Minibinder design against a hemimethylated DNA-binding domain-containing protein

The target is the hemimethylated DNA-binding domain-containing protein from Tylenchina.

Target sequence: MFSINKFNNFTASNTPRDPRPPHIKFRVGDIVYHKLNKYRGVIIGWDTQANAPEFWLSKVRGSKKERDDTGPNYAVLIDTRFRAVPQLGYVMEKNIERVEETSKIYHPLVNKYFERYNPVDATYIPRPYLRQVYPND

Starting binder: EEEEAADLRIAQTLVRLVKRFLARGDIPERRKLRIARFALGLFVGLFPDGSPAARALIAERRAVSRRLQ

Computed backbone of the complex, before any changes:
């Protein structure tokens, strides 16, 4: 039962992502910082390499270097304090880093994906349906 | 059900925030509309086809698209 991503891209999966590949650095619920675009967000999913519709790739990733990147990509809810309109980011691993701050992420979609925030680890706890897709995160 | 109602509230919040963004006077009108259309397109895909949440987002995206024509 997984119909929350109309494009079947951007970290959508009909099957559990199990086992977790060892080269994926970040986990669903991690709070990250995007070094180039200067914002904080929470990860809602990952792909081992970019999996996005061609219209998005052509519009957003114009350079051949970006389109040829084979590293992990992440769907991120971008904290609304950093952007004028609420946004979902789909970002290359090389451009993000883990943050040590415990501040929560403000985004209307947080409660759709996460059941709570754990301040001890500074991470969000995914709801059961998201844990079905990412059982080892 | 409860999940569908929660999704609708989230979608309505997203629509409200997009409308607030579109009301800004400091960004060129066509640029705002293109940004809003792109964001709404991604949001629609996060909800079940035919759901009240998806329908609310589609309606706003259609209105934005008409303004771009």
């Amino acid at each position: 039962m997984f119909s929350i991503n109309k494009f079947n891209n951007f970290t959508a999966s009909n099957t559990p992502r199990d086992p977790r590949p060892p080269h994926i650095k970040f986990r669903v619920g991690d709070i990250v910082y995007h070094k180039l675009n200067k914002y904080r967000g929470v990860i809602i999913g990952w792909d081992t390499q970019a999996n996005a519709p061609e219209f998005w790739l052509s519009k957003v990733r114009g350079s051949k270097k970006e389109r040829d990147d084979t590293g992990p990509n992440y769907a991120v809810l971008i904290d609304t304090r950093f952007r004028a309109v609420p946004q979902l980011g789909y970002v290359m691993e090389k451009n993000i880093e883990r943050v040590e701050e415990t501040s929560k992420i403000y985004h209307p979609l947080v409660n759709k994906y996460f059941e709570r925030y754990n301040p001890v680890d500074a991470t969000y706890i995914p709801r059961p349906y998201l844990r079905q897709v990412y059982p080892n995160d | 059900e409860e999940e569908e109602a929660a999704d609708l509230r989230i979608a309505q919040t997203l629509v409200r925030l997009v409308k607030r963004f579109l009301a800004r006077g400091d960004i060129p009108e066509r640029r705002k509309l293109r940004i809003a259309r792109f964001a709404l397109g991604l949001f629609v895909g996060l909800f079940p086809d035919g759901s009240p949440a998806a329908r609310a987002l589609i309606a706003e995206r259609r209105a934005v698209s008409r303004r771009l024509q």

All structures and binding effects described here are predicted by computation; none is measured in a laboratory.

1. If the binder carried F47H, its predicted binding would be far weaker than that of the starting design, our first reference. F47, in a binder loop, rests against target L109 and K112, whereas the histidine variant cannot be placed reliably on the target. A leucine and the carbon chain of a lysine offer a greasy surface, which probably suits phenylalanine better than a smaller, polar ring. We keep F47.

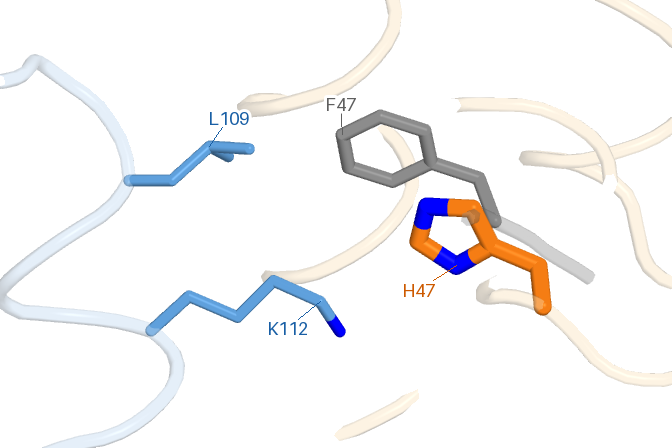
F47H beside target L109 and K112, with the old side chain gray, the new one orange and target residues blue. In every panel, a dashed line is a polar contact in that particular model; the description keeps to bonds found in a majority of the models.

2. Against the reference, I35S wins on predicted affinity. Isoleucine here, on binder helix 2, only grazes target V85, and serine makes no lasting contact. The gains appear elsewhere: binder V18 now meets target P86, and binder F43 reaches target Q87. Removing a branched side chain may let the helices settle more closely. This candidate becomes the reference.

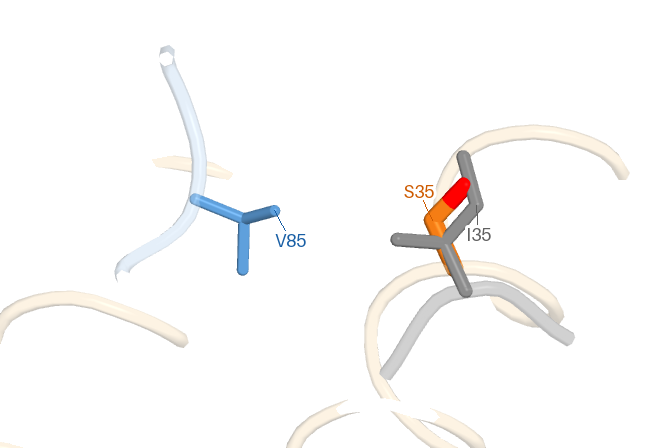
I35S beside target V85.

3. With F21Y+F43L, the modelled association improves. On binder helix 1, tyrosine covers target A84 and V85 as phenylalanine did. On helix 2, F43 lay against target P86, Q87 and L109, while leucine only brushes P86 and L109; binder L46 also loses its packing against L109. These thinner contacts do not explain the gain, and the pair leaves the credit unassigned. Both mutations carry forward.

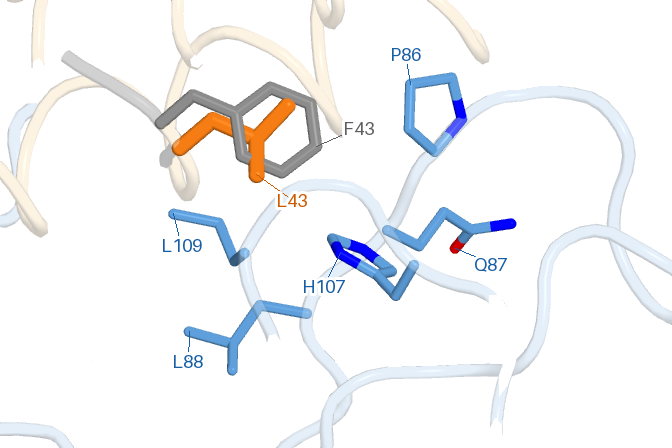
F43L among target P86, Q87, L88, H107 and L109.

4. In the computed complex, D7I+L43S binds far less favorably than the reference. D7, on binder helix 1, formed a salt bridge with target K112, and binder L43 sat lightly against target P86 and L109. The candidate has no dependable binding geometry. Losing the charge pair, putting a hydroxyl beside nonpolar residues, or both could be responsible. Neither mutation is kept.

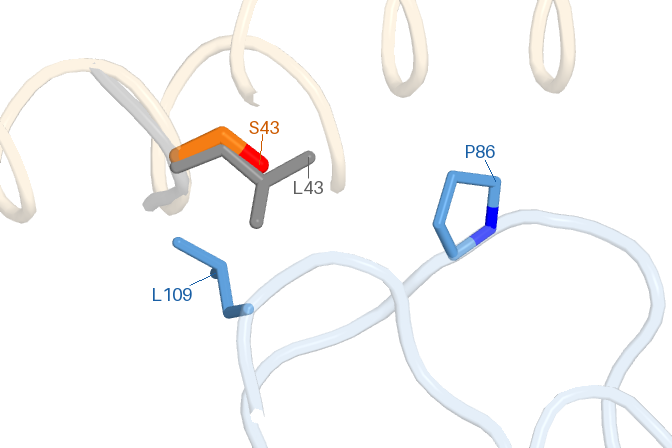
L43S laid onto the reference's pose, near target P86 and L109.

5. Predicted affinity for F38W+D49S stays about the same. On binder helix 2, tryptophan meets the same target residues as phenylalanine, W56, K59 and V60, so the larger ring finds no new partner. In the binder loop, D49 packed against and hydrogen-bonded to target N5, while serine merely skims target K6. The mutations may each be neutral or may cancel. The reference stands.

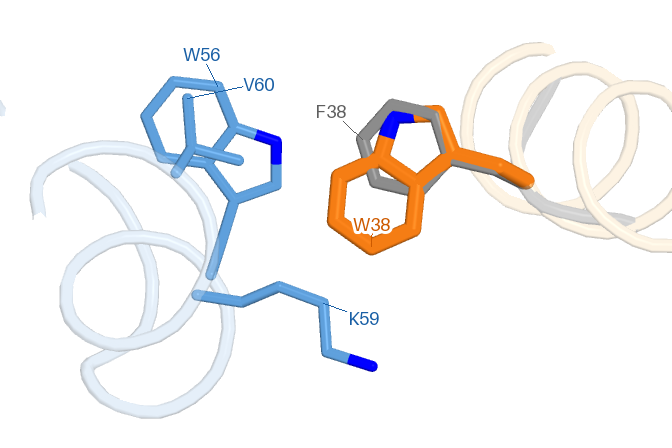
F38W beside target W56, K59 and V60.

6. If A39N+L42I were made, binding would be expected to improve. Both sit on binder helix 2. Alanine 39 hardly reached target V85, P86 and Q87; the longer asparagine packs against V85 and Q87. Leucine 42 touched target I4, F10 and L88, while isoleucine retains only L88, against which binder L46 stops packing. Filling the space at position 39 is a plausible benefit, though neither mutation is tested alone. Both enter the reference.

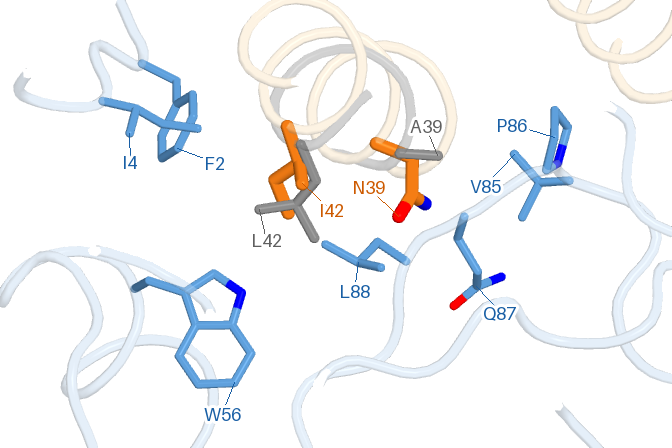
L42I and A39N with nearby target residues, including I4, V85, Q87 and L88.

7. Against this reference, F38G+L46M loses on computed affinity. Glycine, which has no side chain, gives up the contact between binder helix 2 and target W56 and K59. Further along that helix, methionine turns leucine's glancing contacts into packing against target L88, L109 and Y113. The missing ring, or glycine's tendency to loosen helices, may outweigh that added packing. We discard the pair.

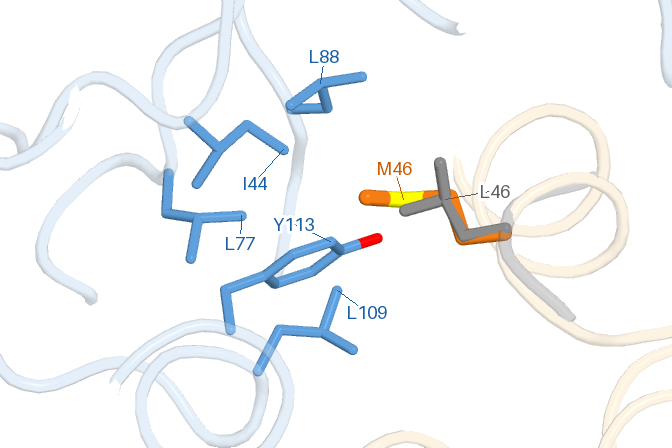
L46M among target I44, L77, L88, L109 and Y113.

8. With S35I+I42L, the predicted association deteriorates. Both mutations restore starting residues on binder helix 2. Isoleucine 35 presses on target V85, which serine only grazes in the reference, and leucine 42 trades target L88 for F10 and W56. The result agrees with candidate 2, where less bulk at position 35 was favored, although position 42 may contribute too. S35 and I42 stay.

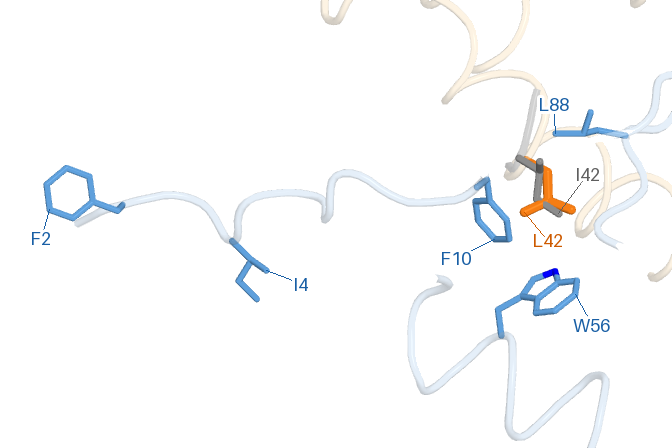
I42L among target F2, I4, F10, W56 and L88.

9. In the modelled complex, Y21F+F38E binds less favorably than the reference. Either ring at binder position 21 covers target A84 and V85. Glutamate 38 forms a salt bridge with target K59 but gives up phenylalanine's packing against W56 and K59. A charge pair competing with water may be poor payment for an aromatic contact. The reference is unchanged.

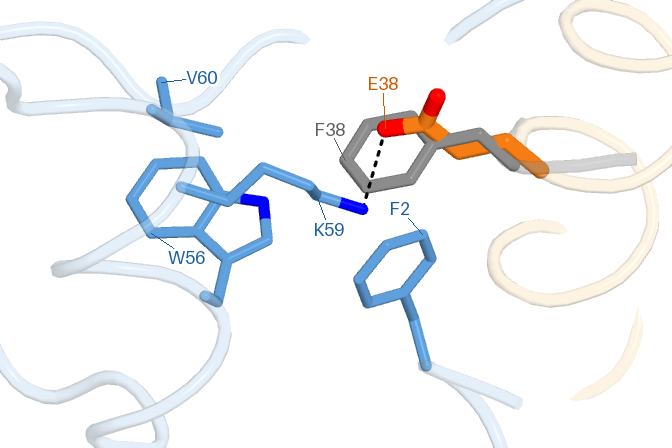
F38E beside target F2, W56, K59 and V60.

10. Predicted affinity for G41A is essentially unchanged. Neither residue at this position on binder helix 2 holds a steady contact with the target. Alanine generally favors a helix more than glycine does, but no clear benefit appears here, and G41 remains.

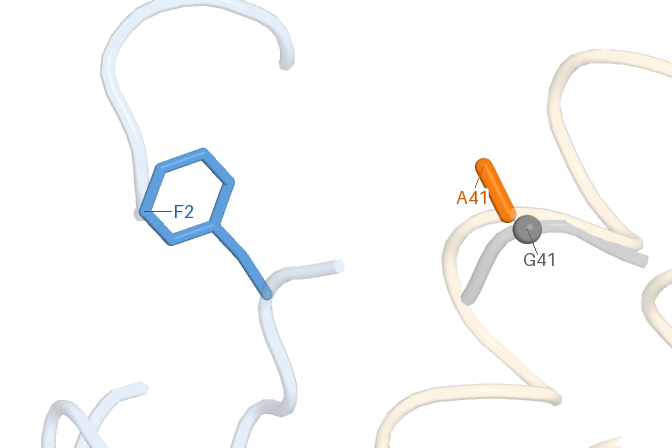
G41A with target F2.

11. If Y21F were made alone, predicted binding would hardly move. Both rings on binder helix 1 lie against target A84 and V85, so the hydroxyl seems dispensable. This points to F38E as the cause of the loss in candidate 9 and, less directly, to F43L as the source of the gain in candidate 3. We retain Y21.

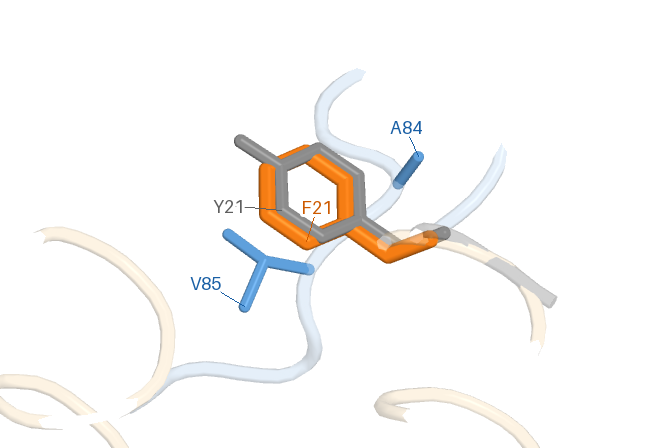
Y21F beside target A84 and V85.

12. Against the reference, V18R loses heavily on predicted affinity. Valine on binder helix 1 packed against target P86. Arginine instead hydrogen-bonds to the P86 backbone and leans on target V85, while binder N39 loses its own packing there. A long, charged side chain probably crowds a spot suited to a compact nonpolar one, and the hydrogen bond does not compensate. V18 stays.

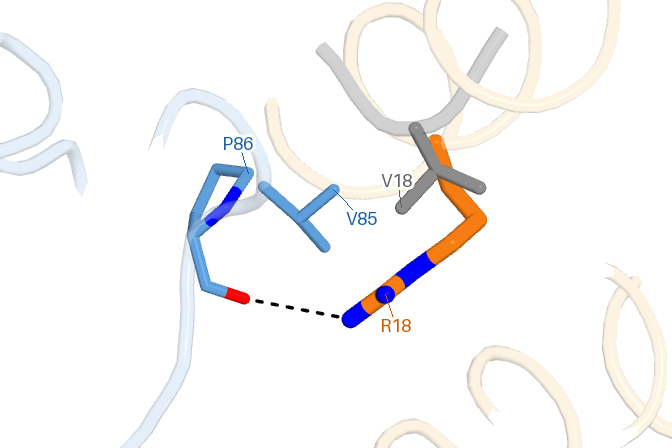
V18R beside target V85 and P86.

13. With L14E, the computed association deteriorates sharply. Leucine on binder helix 1 nestled among target P86, P108 and L109; with glutamate, no trustworthy arrangement of the complex emerges. The likely reason is the cost of stripping water from a carboxylate among side chains that offer it no partner. We keep L14.

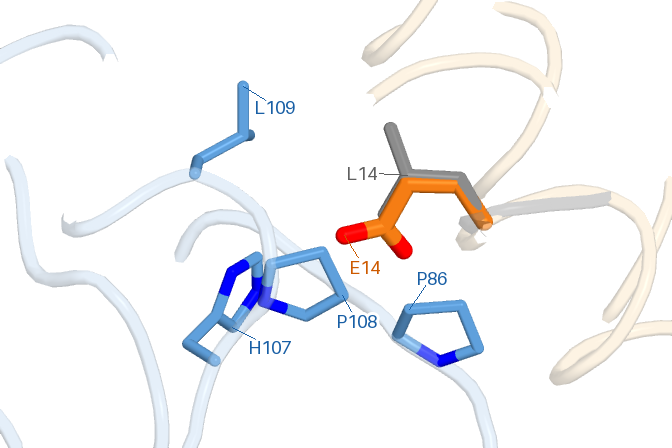
L14E laid onto the reference's pose, near target P86, H107, P108 and L109.

14. In the predicted complex, Y21K+L46M binds far less favorably than the reference. Lysine 21 keeps tyrosine's contacts with target A84 and V85, adds T80, and hydrogen-bonds to the backbone of T80 and R83. Methionine 46 again packs against target L88, L109 and Y113, but binder L14 loses its hold on L109. That loss may matter more than the additions, though we cannot assign it to either mutation. Both are dropped.

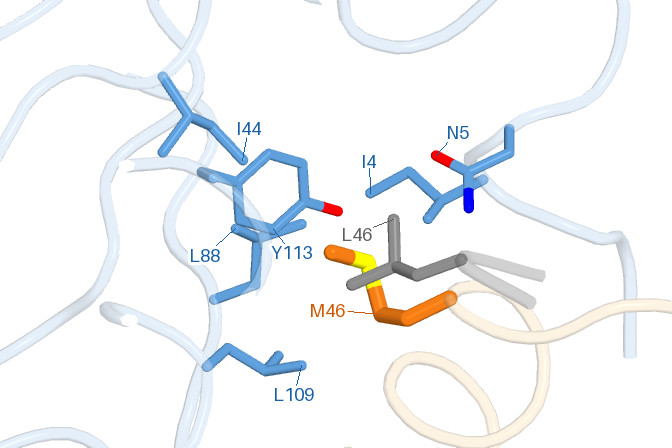
L46M with surrounding target residues, including L88, L109 and Y113.

15. Predicted affinity for L14M+I42T goes down steeply. Methionine 14 retains target P86, P108 and L109, and threonine 42 retains target L88. Elsewhere, binder L46 gains packing against target L88, and binder Y21 loses target A84. These modest shifts do not explain so large a drop. Methionine's flexibility or threonine's polarity may cost something even where the partners are unchanged. The reference stands.

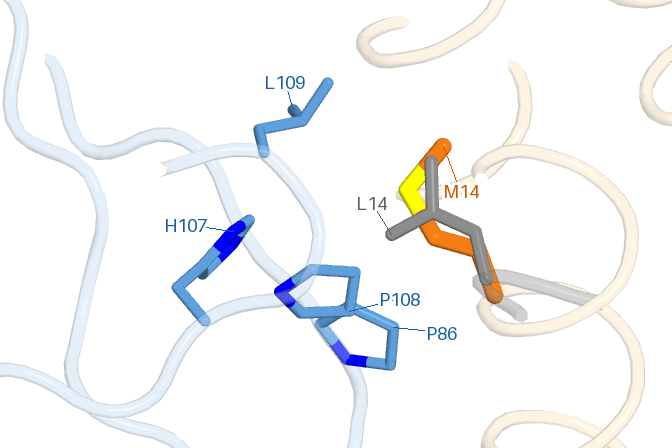
L14M among target P86, H107, P108 and L109.

16. If I10W+L17F were made, binding would be expected to suffer badly. Both enlarge side chains on binder helix 1. Tryptophan 10 keeps target L109 and K112 but exchanges P108 for N111, while phenylalanine 17 keeps target P86 and P108. Binder I42 gains target W56, yet binder T13 and F47 lose target P108 and L109, respectively. The extra bulk seems to disturb a close fit, and neither mutation is adopted.

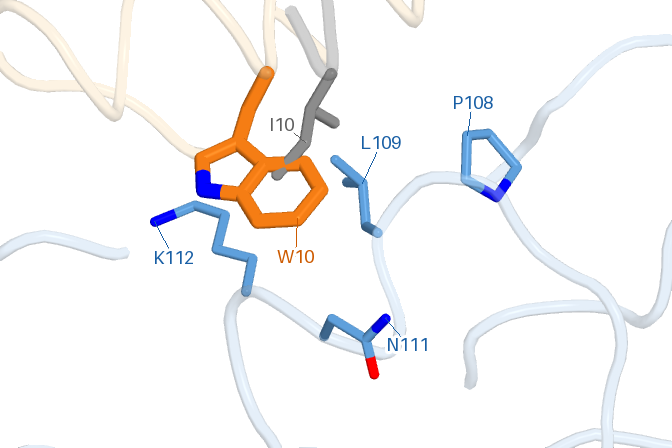
I10W among target P108, L109, N111 and K112.

The best design overall is candidate 6, which carries F21Y+I35S+A39N+L42I+F43L. It is predicted to bind far better than the starting design, and its interface is modelled with confidence.

Final binder: EEEEAADLRIAQTLVRLVKRYLARGDIPERRKLRSARFNLGILVGLFPDGSPAARALIAERRAVSRRLQ

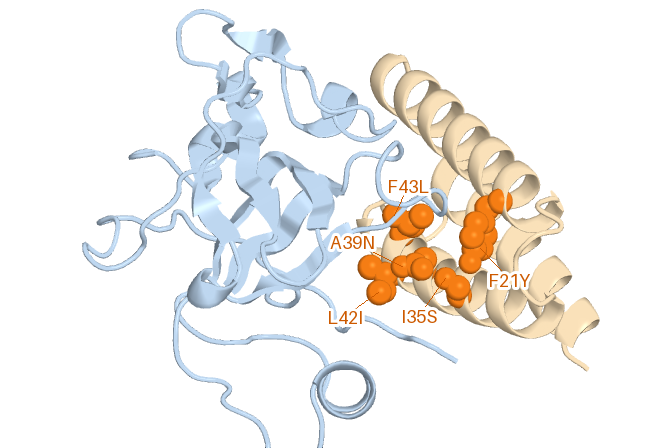
The final complex, with the target pale blue, the binder pale orange and side chains that differ from the start as orange spheres.

The predictions favor a closely fitted, mostly nonpolar surface over target P86, P108 and L109, supplied by binder I10, T13, L14, L17 and V18. Beside it, they favor phenylalanine at binder position 47, against target L109 and K112. Binder D7 pairs with that lysine, though its contribution is never isolated. Aromatic rings suit binder position 21, over target A84 and V85, and position 38, against target W56 and K59. Elsewhere on binder helix 2, the preferred combination is a small serine at 35, asparagine at 39 against target V85 and Q87, isoleucine at 42 against target L88, and leucine at 43.

The predictions argue against charge at binder positions 14 and 18, and against histidine at 47. On the weaker evidence of paired mutations, they also disfavor removing the ring at 21 or 38, placing small polar residues at 42 or 43, and enlarging 10 and 17 together. Preserving the nonpolar fit appears to matter more than adding a hydrogen bond or salt bridge.